Nanobody designs against a tetratricopeptide repeat protein

An aspartate stands out at this site, carrying its negative charge on a helix right beside a patch of leucine, valine and isoleucine side chains. The target is a tetratricopeptide repeat protein from Gammaproteobacteria, possibly a single domain of it, and the binder is a nanobody. All structures and binding effects described here are inferred by computation, and none has been observed experimentally.

Target sequence: MALIENLEAMLAQGKDSAMLRFGLGSAYFNERRYDEAIPHLRHCLTLDSGYTAAYKLLGRSLQKQGQPEEAYDVLQIGLEKALASGDKQIEREIRTFLKKNEA

Starting nanobody: QVQLQESGGGLVQAGGSLRLSCAASGRTVDLYGFGWFRQAPGKEREFVAAISASGGTTNYADSVKGRFTISRDNAKNTVYLQMNSLKPEDTAVYYCAATLFKSTRGRYDYWGQGTQVTVSS

The two are predicted to dock like this:
């Protein structure tokens, strides 16, 4: 509640950045408000397509919202980005979420 | 933030083939799914085909399934529509469209100006 309100206030002040968008997306995600997380995580990626953690959270949010086809696409791109950057933790987490999409 | 330019339209005989291209430019084009739509004179615009950002998912309208193939070349940021066994009913302006990630029949955020395809009897 207070965290999200503070981040929203920063956005309203024009501090629109990939980091702020990820912060909002993550905060909504942690509250299980996936429908509200998704637009911020998408916007994060349009500002910085190398923001590998955003692919992870966006993909998971889409799975939770019953959109497994879009989740697959997001997670596959995120996996490619994590491999290119050497981010092994994000790579492992994305592979785990991809397996859940196959269920 | 994404700009789309179609090409490859023209006049073709029924039973013939044509390949449309959609050149995409802008930021993060590799994150976009693409669709082809068409609009005949006096008719509503209709969905033709779509391909996801990863290229792993495609969708086709029933009227073109088996005749048209959508594909993408990410190295060239270009989407293609291979149209085979063309019929006069395929005559329309064809539009390329883009949206983040999806291969959906739904809403698309960016649109090209269109390219005319005319199939003569």
């Amino acid at each position: 509640m207070a965290l999200i309100e503070n981040l929203e206030a920063m956005l309203a002040q024009g501090k629109d950045s990939a980091m702020l968008r990820f912060g909002l997306g993550s905060a909504y995600f942690n509250e299980r408000r996936y429908d509200e997380a998704i637009p911020h995580l998408r916007h994060c990626l349009t500002l910085d397509s190398g923001y590998t953690a955003a692919y992870k959270l966006l993909g998971r949010s889409l799975q939770k919202q019953g959109q497994p086809e879009e989740a697959y696409d997001v997670l596959q791109i995120g996996l490619e980005k994590a491999l290119a950057s050497g981010d092994k933790q994000i790579e492992r987490e994305i592979r785990t979420f991809l397996k859940k999409n196959e269920a | 933030q994404v700009q789309l330019q179609e090409s490859g339209g023209g006049l073709v005989q029924a039973g013939g083939s044509l390949r449309l291209s959609c050149a995409a430019s802008g930021r993060t084009v590799d994150l976009y799914g693409f669709g082809w739509f068409r609009q005949a004179p006096g008719k509503e615009r209709e969905f033709v085909a779509a391909i996801s950002a990863s290229g792993g998912t495609t969708n086709y309208a029933d009227s073109v399934k088996g005749r048209f193939t959508i594909s993408r070349d990410n190295a060239k940021n270009t989407v293609y529509l291979q149209m085979n066994s063309l019929k006069p009913e395929d005559t329309a302006v064809y539009y390329c469209a883009a949206t983040l990630f999806k291969s959906t029949r739904g809403r698309y955020d960016y649109w090209g100006q269109g390219t005319q395809v005319t199939v003569s009897s």

Residues are numbered sequentially along each chain, without an antibody numbering scheme. At the start, the nanobody's CDR2 residues Ser52 and Ser54 hydrogen bond to that aspartate, target Asp73. In CDR1, Asp30 forms a salt bridge with target Lys81, and Leu31 lies against target Leu45, Ser49, Tyr55 and Ile77. In CDR3, Leu100 meets target Arg42 and Thr46, Phe101 meets Leu58, Val74 and Ile77, and Lys102 rests against Glu70. Every substitution is in the nanobody, and each design is built on and compared with the baseline, the best design up to that point.

The design p.Leu31Gly/p.Ser52Gly gives a predicted loss. It has no reliable modelled pose, so only the old contacts can inform an explanation. Glycine leaves neither a CDR1 side chain to cover target Leu45, Tyr55 and Ile77 nor a hydroxyl at position 52 to bond with Asp73. Either removal could be responsible.

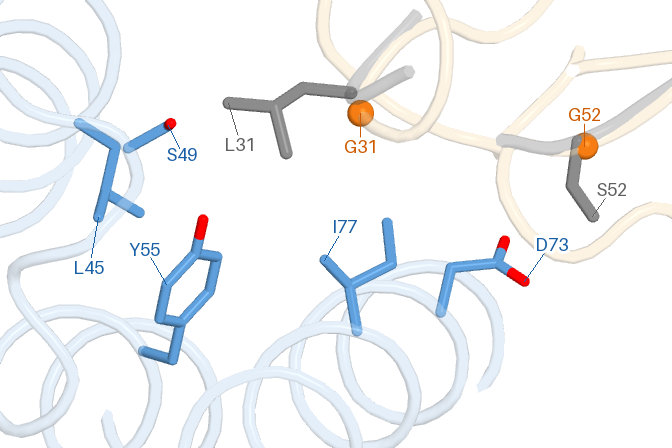
The p.Leu31Gly/p.Ser52Gly variant is laid onto the earlier pose, with old side chains gray, new ones orange and target Leu45, Ser49, Tyr55, Asp73 and Ile77 blue. Each close-up shows one of several predicted models, with close polar atoms joined by dashes; the text counts only contacts that most of the models share.

With p.Gly56Tyr, the result is a predicted gain. The CDR2 glycine has no consistent contact, whereas tyrosine lies against target Tyr72 and Gln76. The backbones of nanobody Ala53 and Ser54 also gain hydrogen bonds to Asp73, and Phe101 reaches Arg42, although Leu31 loses Ile77. The ring probably both covers more helix surface and steadies the loop over the aspartate. Tyr56 enters the baseline.

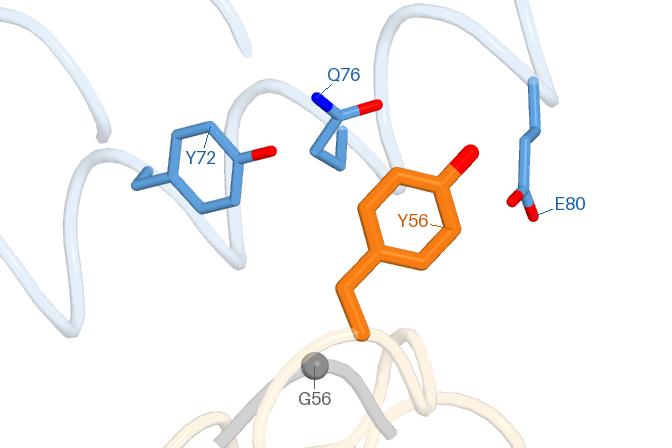
The p.Gly56Tyr substitution is shown with target Tyr72, Gln76 and Glu80.

A predicted loss follows from p.Ser54Arg/p.Tyr56Asn. Arginine gives up the serine's bonds to target Asp73, instead lying along Gln76 and Ile77 and forming a salt bridge with Glu80. Asparagine only grazes Tyr72 and Asp73. Nanobody Ser52 and Ala53 lose their bonds to Asp73 too. The salt bridge and a few new contacts from CDR1 and CDR3 apparently cannot make up for losing both the hydrogen bond network and the ring.

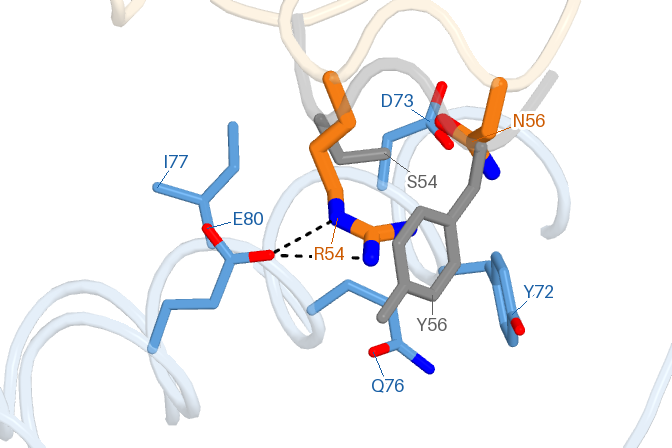
Target Tyr72, Asp73, Gln76, Ile77 and Glu80 appear around p.Ser54Arg/p.Tyr56Asn.

For p.Tyr56Asp, the predicted loss is large, and the model cannot place the nanobody with confidence. The packing against target Tyr72 and Gln76 presumably goes with the ring. Since glycine here still allows a pose, charge may matter too, as the new carboxylate would face a helix bearing Asp73 and Glu80.

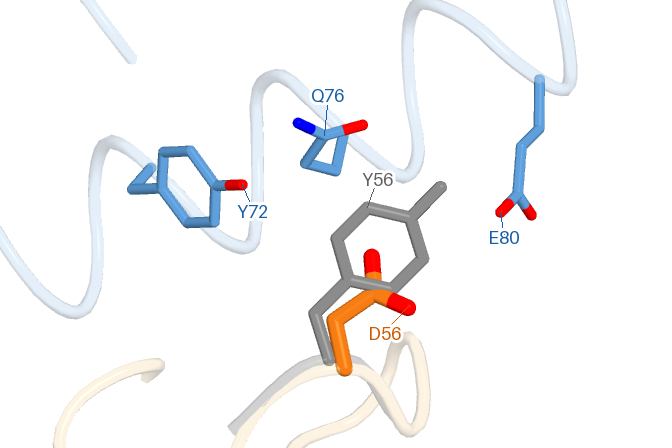
The p.Tyr56Asp variant is laid onto the earlier pose near target Tyr72, Gln76 and Glu80.

The pair p.Leu31Met/p.Ser54Thr produces a predicted loss and leaves the pose uncertain. Both changes look conservative, but methionine is longer and more flexible than the leucine lying on target Leu45 and Tyr55. Threonine keeps a hydroxyl while adding a methyl group that could crowd the bonds to Asp73. Their effects cannot be separated.

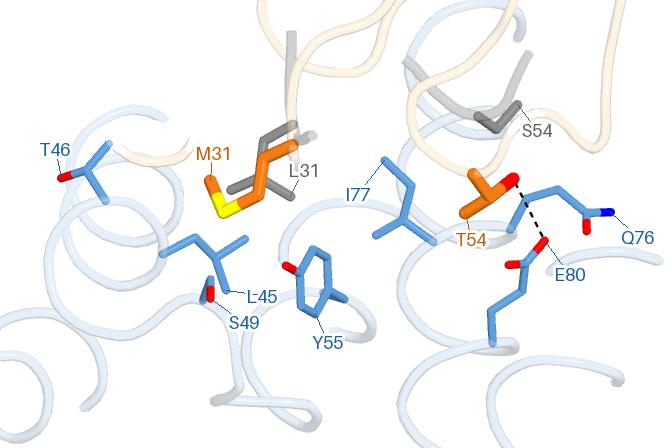
The p.Leu31Met/p.Ser54Thr pair is shown with target residues including Leu45, Tyr55, Gln76 and Ile77.

Combining p.Leu31Trp/p.Thr104Lys brings a large predicted loss, with no dependable pose. Thr104 in CDR3 has no regular contact to give up, so suspicion falls on tryptophan, which may be too bulky for the leucine's place against target Leu45 and Tyr55. A contribution from the lysine cannot be excluded.

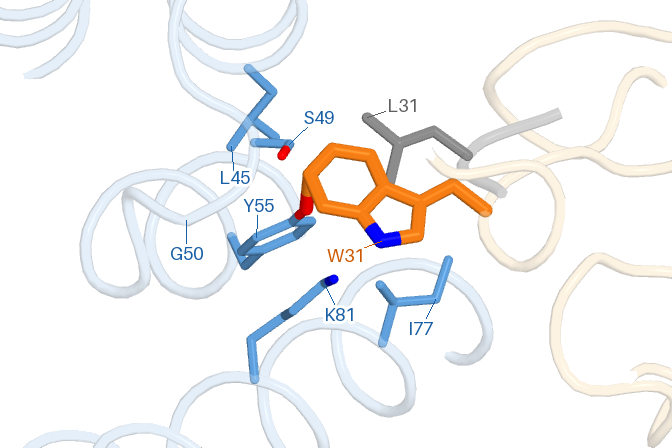
The p.Leu31Trp substitution appears among target residues including Leu45, Ser49, Tyr55 and Ile77.

On its own, p.Phe101Ile causes a large predicted loss. In the baseline this CDR3 ring touches target Arg42, Leu45, Leu58, Glu70, Val74 and Ile77, and without it no clear pose emerges. Isoleucine is hydrophobic too, but shorter and branched, which suggests that this hollow between helices selects for shape as well as nonpolar character.

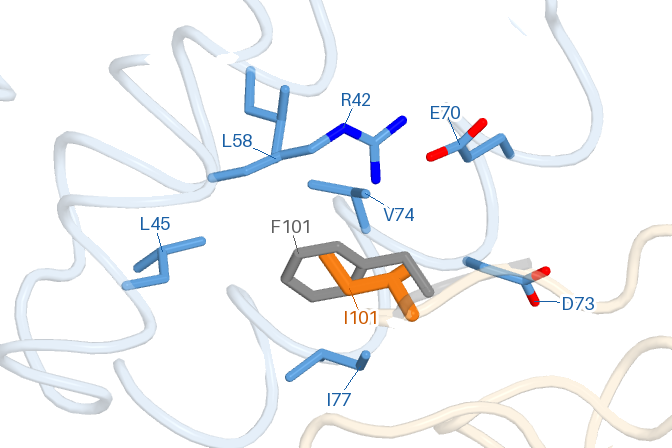
The p.Phe101Ile substitution is shown with target residues including Leu45, Leu58, Val74 and Ile77.

The outcome of p.Arg27Leu/p.Phe101Gln is a large predicted loss, and the placement is unreliable. Leucine cannot make the hydrogen bonds that Arg27 in CDR1 offers to the backbone of target Thr46 and Leu47. Glutamine would put a polar amide in the phenylalanine's largely nonpolar seat. That could be enough, given the isoleucine result, so the importance of Arg27 remains open.

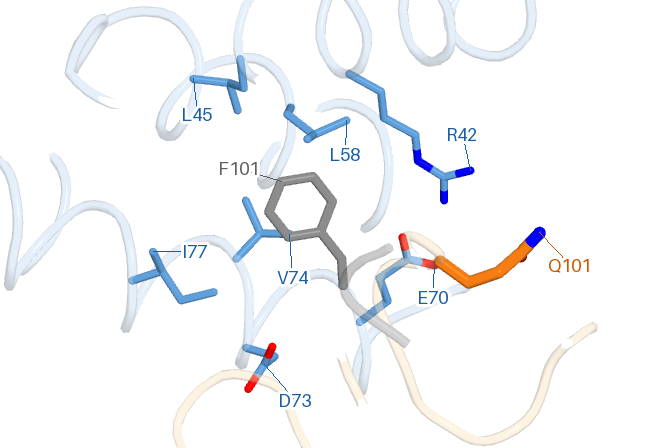
The p.Phe101Gln substitution is shown with the variant laid onto the earlier pose, near target Leu45, Leu58, Val74 and Ile77.

Introducing p.Ala53Asn/p.Ser54His leads to a large predicted loss, without a trustworthy pose. Both original residues bond to target Asp73 through their backbones, and Ser54 also uses its hydroxyl. The replacements can donate hydrogen bonds, but their greater size may keep CDR2 from closing around the carboxylate.

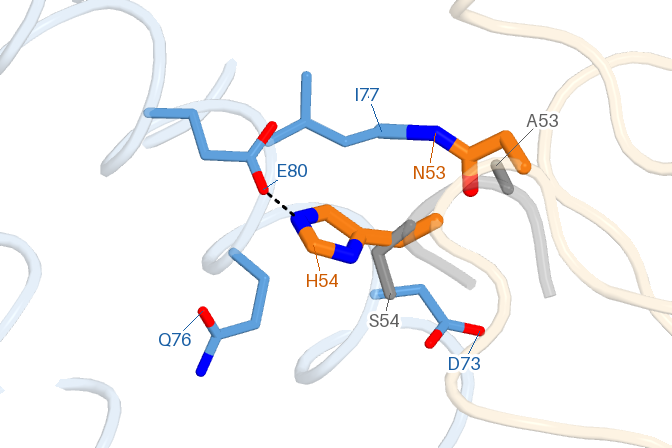
Target Asp73, Gln76, Ile77 and Glu80 are drawn with p.Ala53Asn/p.Ser54His.

The design p.Asp30Glu/p.Thr104Arg yields a predicted gain. Glutamate, one carbon longer than aspartate, keeps the salt bridge to target Lys81 and adds a hydrogen bond to Ser49 in a target loop. Arginine turns a position with no lasting contact into a salt bridge with Glu69. Both plausibly help by reaching further without disturbing the center of the interface, though neither is tested alone. Both join the baseline.

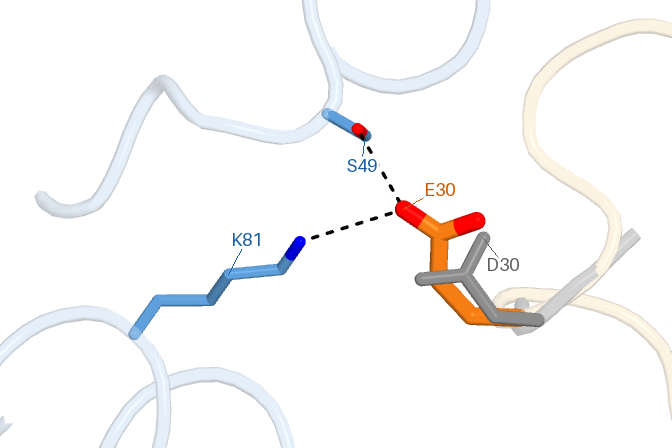
The p.Asp30Glu substitution is shown with target Ser49 and Lys81.

From p.Ser52Arg comes a predicted loss. Arginine replaces the serine's hydrogen bond to target Asp73 with a salt bridge, but the backbone bonds from nanobody Ala53 and Ser54 disappear, and Tyr56 leaves target Tyr72. The long side chain seems to hold the loop away, so that one charge pair comes at the expense of several close contacts.

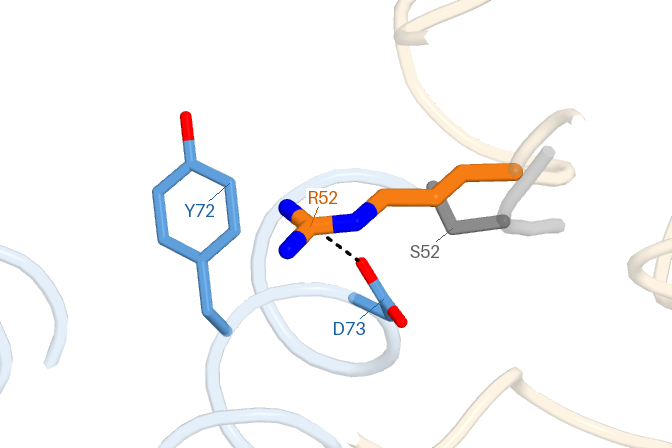
The p.Ser52Arg substitution appears beside target Tyr72 and Asp73.

Made alone, p.Leu31Gly results in a large predicted loss, and no convincing pose remains. The side chain lying on target Leu45, Tyr55 and Ile77 is removed while Ser52 stays, so this time the effect belongs to position 31. Together with the methionine and tryptophan designs, this suggests a space that needs filling and fits leucine particularly well.

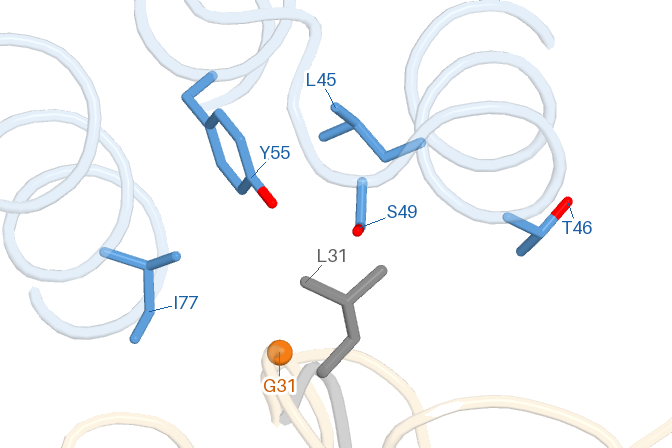
The p.Leu31Gly substitution is shown with target Leu45, Thr46, Ser49, Tyr55 and Ile77.

A large predicted loss accompanies p.Tyr56Ser/p.Phe101Trp, whose pose is also unresolved. Serine is too short to match the tyrosine's cover of target Tyr72 and Gln76, while tryptophan may overfill the space by Leu45, Leu58 and Val74. With both rings changed together, the case against tryptophan is only suggestive.

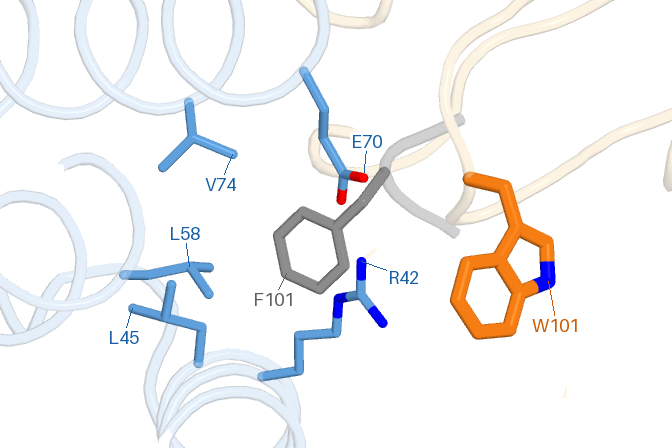
The p.Phe101Trp substitution is shown with the variant laid onto the earlier pose, near target Arg42, Leu45, Leu58, Glu70 and Val74.

The single substitution p.Ser54Val gives a large predicted loss. Valine has no hydroxyl, and it settles against target Ile77 and Glu80 instead of bonding to Asp73. Nanobody Ser52 and Ala53 lose their bonds to the aspartate as well, and Tyr56 loses Tyr72. A small hydroxyl side chain here appears to organize the whole loop, consistent with the arginine, threonine and histidine designs.

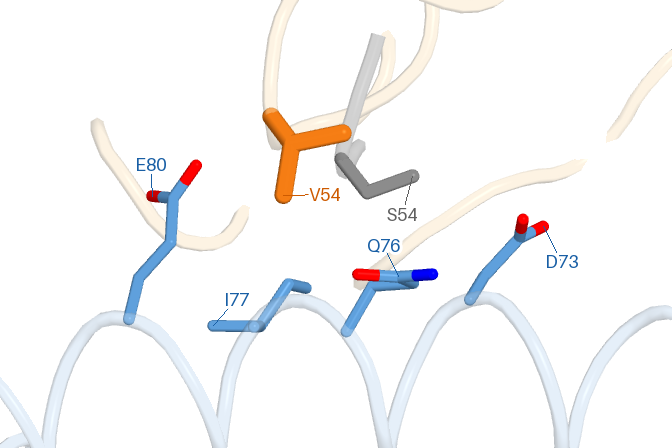
Target Asp73, Gln76, Ile77 and Glu80 are shown around p.Ser54Val.

With p.Ala53Gly/p.Lys102Tyr there is a predicted gain. Glycine keeps the backbone bond to target Asp73, although nanobody Ser54 packs less against that residue. In the baseline, Lys102 sits close to the similarly charged target Arg42. Tyrosine removes this likely repulsion and lies against Glu69 and Asp73. That is the more visible explanation, but the glycine may contribute, and both pass into the baseline.

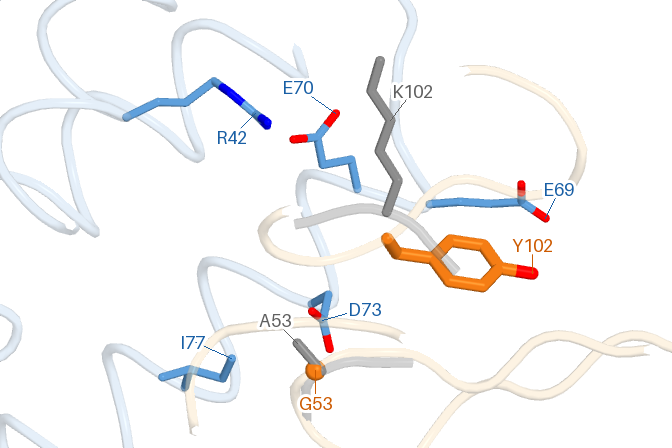
The p.Ala53Gly/p.Lys102Tyr pair is shown with target Arg42, Glu69, Glu70, Asp73 and Ile77.

For p.Thr28Gly, the outcome is a predicted loss. The CDR1 threonine rests against target Thr46 and Ser49, while glycine keeps no stable contact, and nanobody Leu100 also loses Thr46. The threonine probably supports this edge of the interface for both loops.

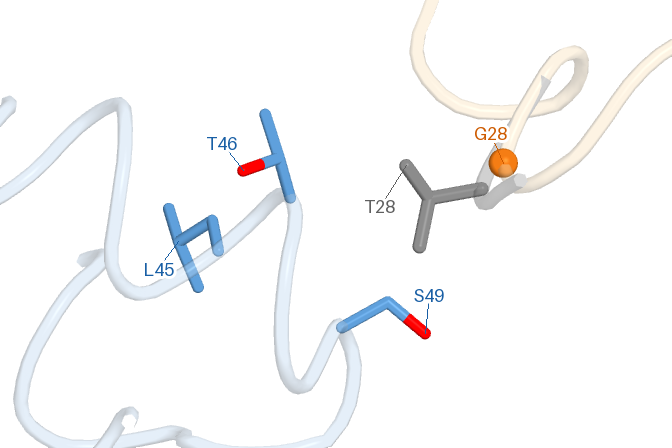
The p.Thr28Gly substitution appears with target Leu45, Thr46 and Ser49.

The best design overall is therefore p.Asp30Glu/p.Ala53Gly/p.Gly56Tyr/p.Lys102Tyr/p.Thr104Arg, which shows a large predicted gain over the start and a confidently modelled interface.

Final nanobody: QVQLQESGGGLVQAGGSLRLSCAASGRTVELYGFGWFRQAPGKEREFVAAISGSGYTTNYADSVKGRFTISRDNAKNTVYLQMNSLKPEDTAVYYCAATLFYSRRGRYDYWGQGTQVTVSS

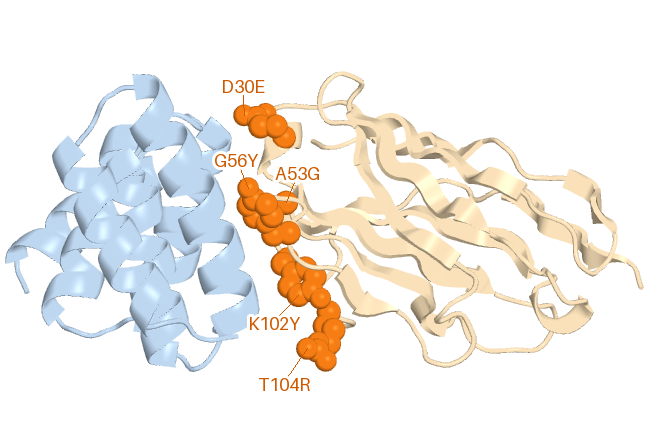
The final complex has the target in pale blue, the nanobody in pale orange and the side chains that differ from the start as orange spheres.

The predictions favor a binder that fills the target's hydrophobic patch with closely fitting side chains: Phe101 against Leu45, Leu58, Val74 and Ile77, and Leu31 against Leu45 and Tyr55. They favor surrounding target Asp73 with small hydrogen bond donors, namely Ser52, Ser54 and the backbone of a glycine or alanine at position 53. Around this core, they favor Tyr56 by target Gln76 and Thr28 by Thr46 and Ser49. On the evidence of paired substitutions, they also favor Glu30 facing target Lys81, Arg104 facing Glu69, and tyrosine rather than lysine at position 102.

The changes to avoid, by the same predictions, are resizing the two hydrophobic anchors, stripping the side chain from position 28, putting a short polar or acidic residue at position 56, and enlarging the CDR2 serines, even when doing so offers a salt bridge.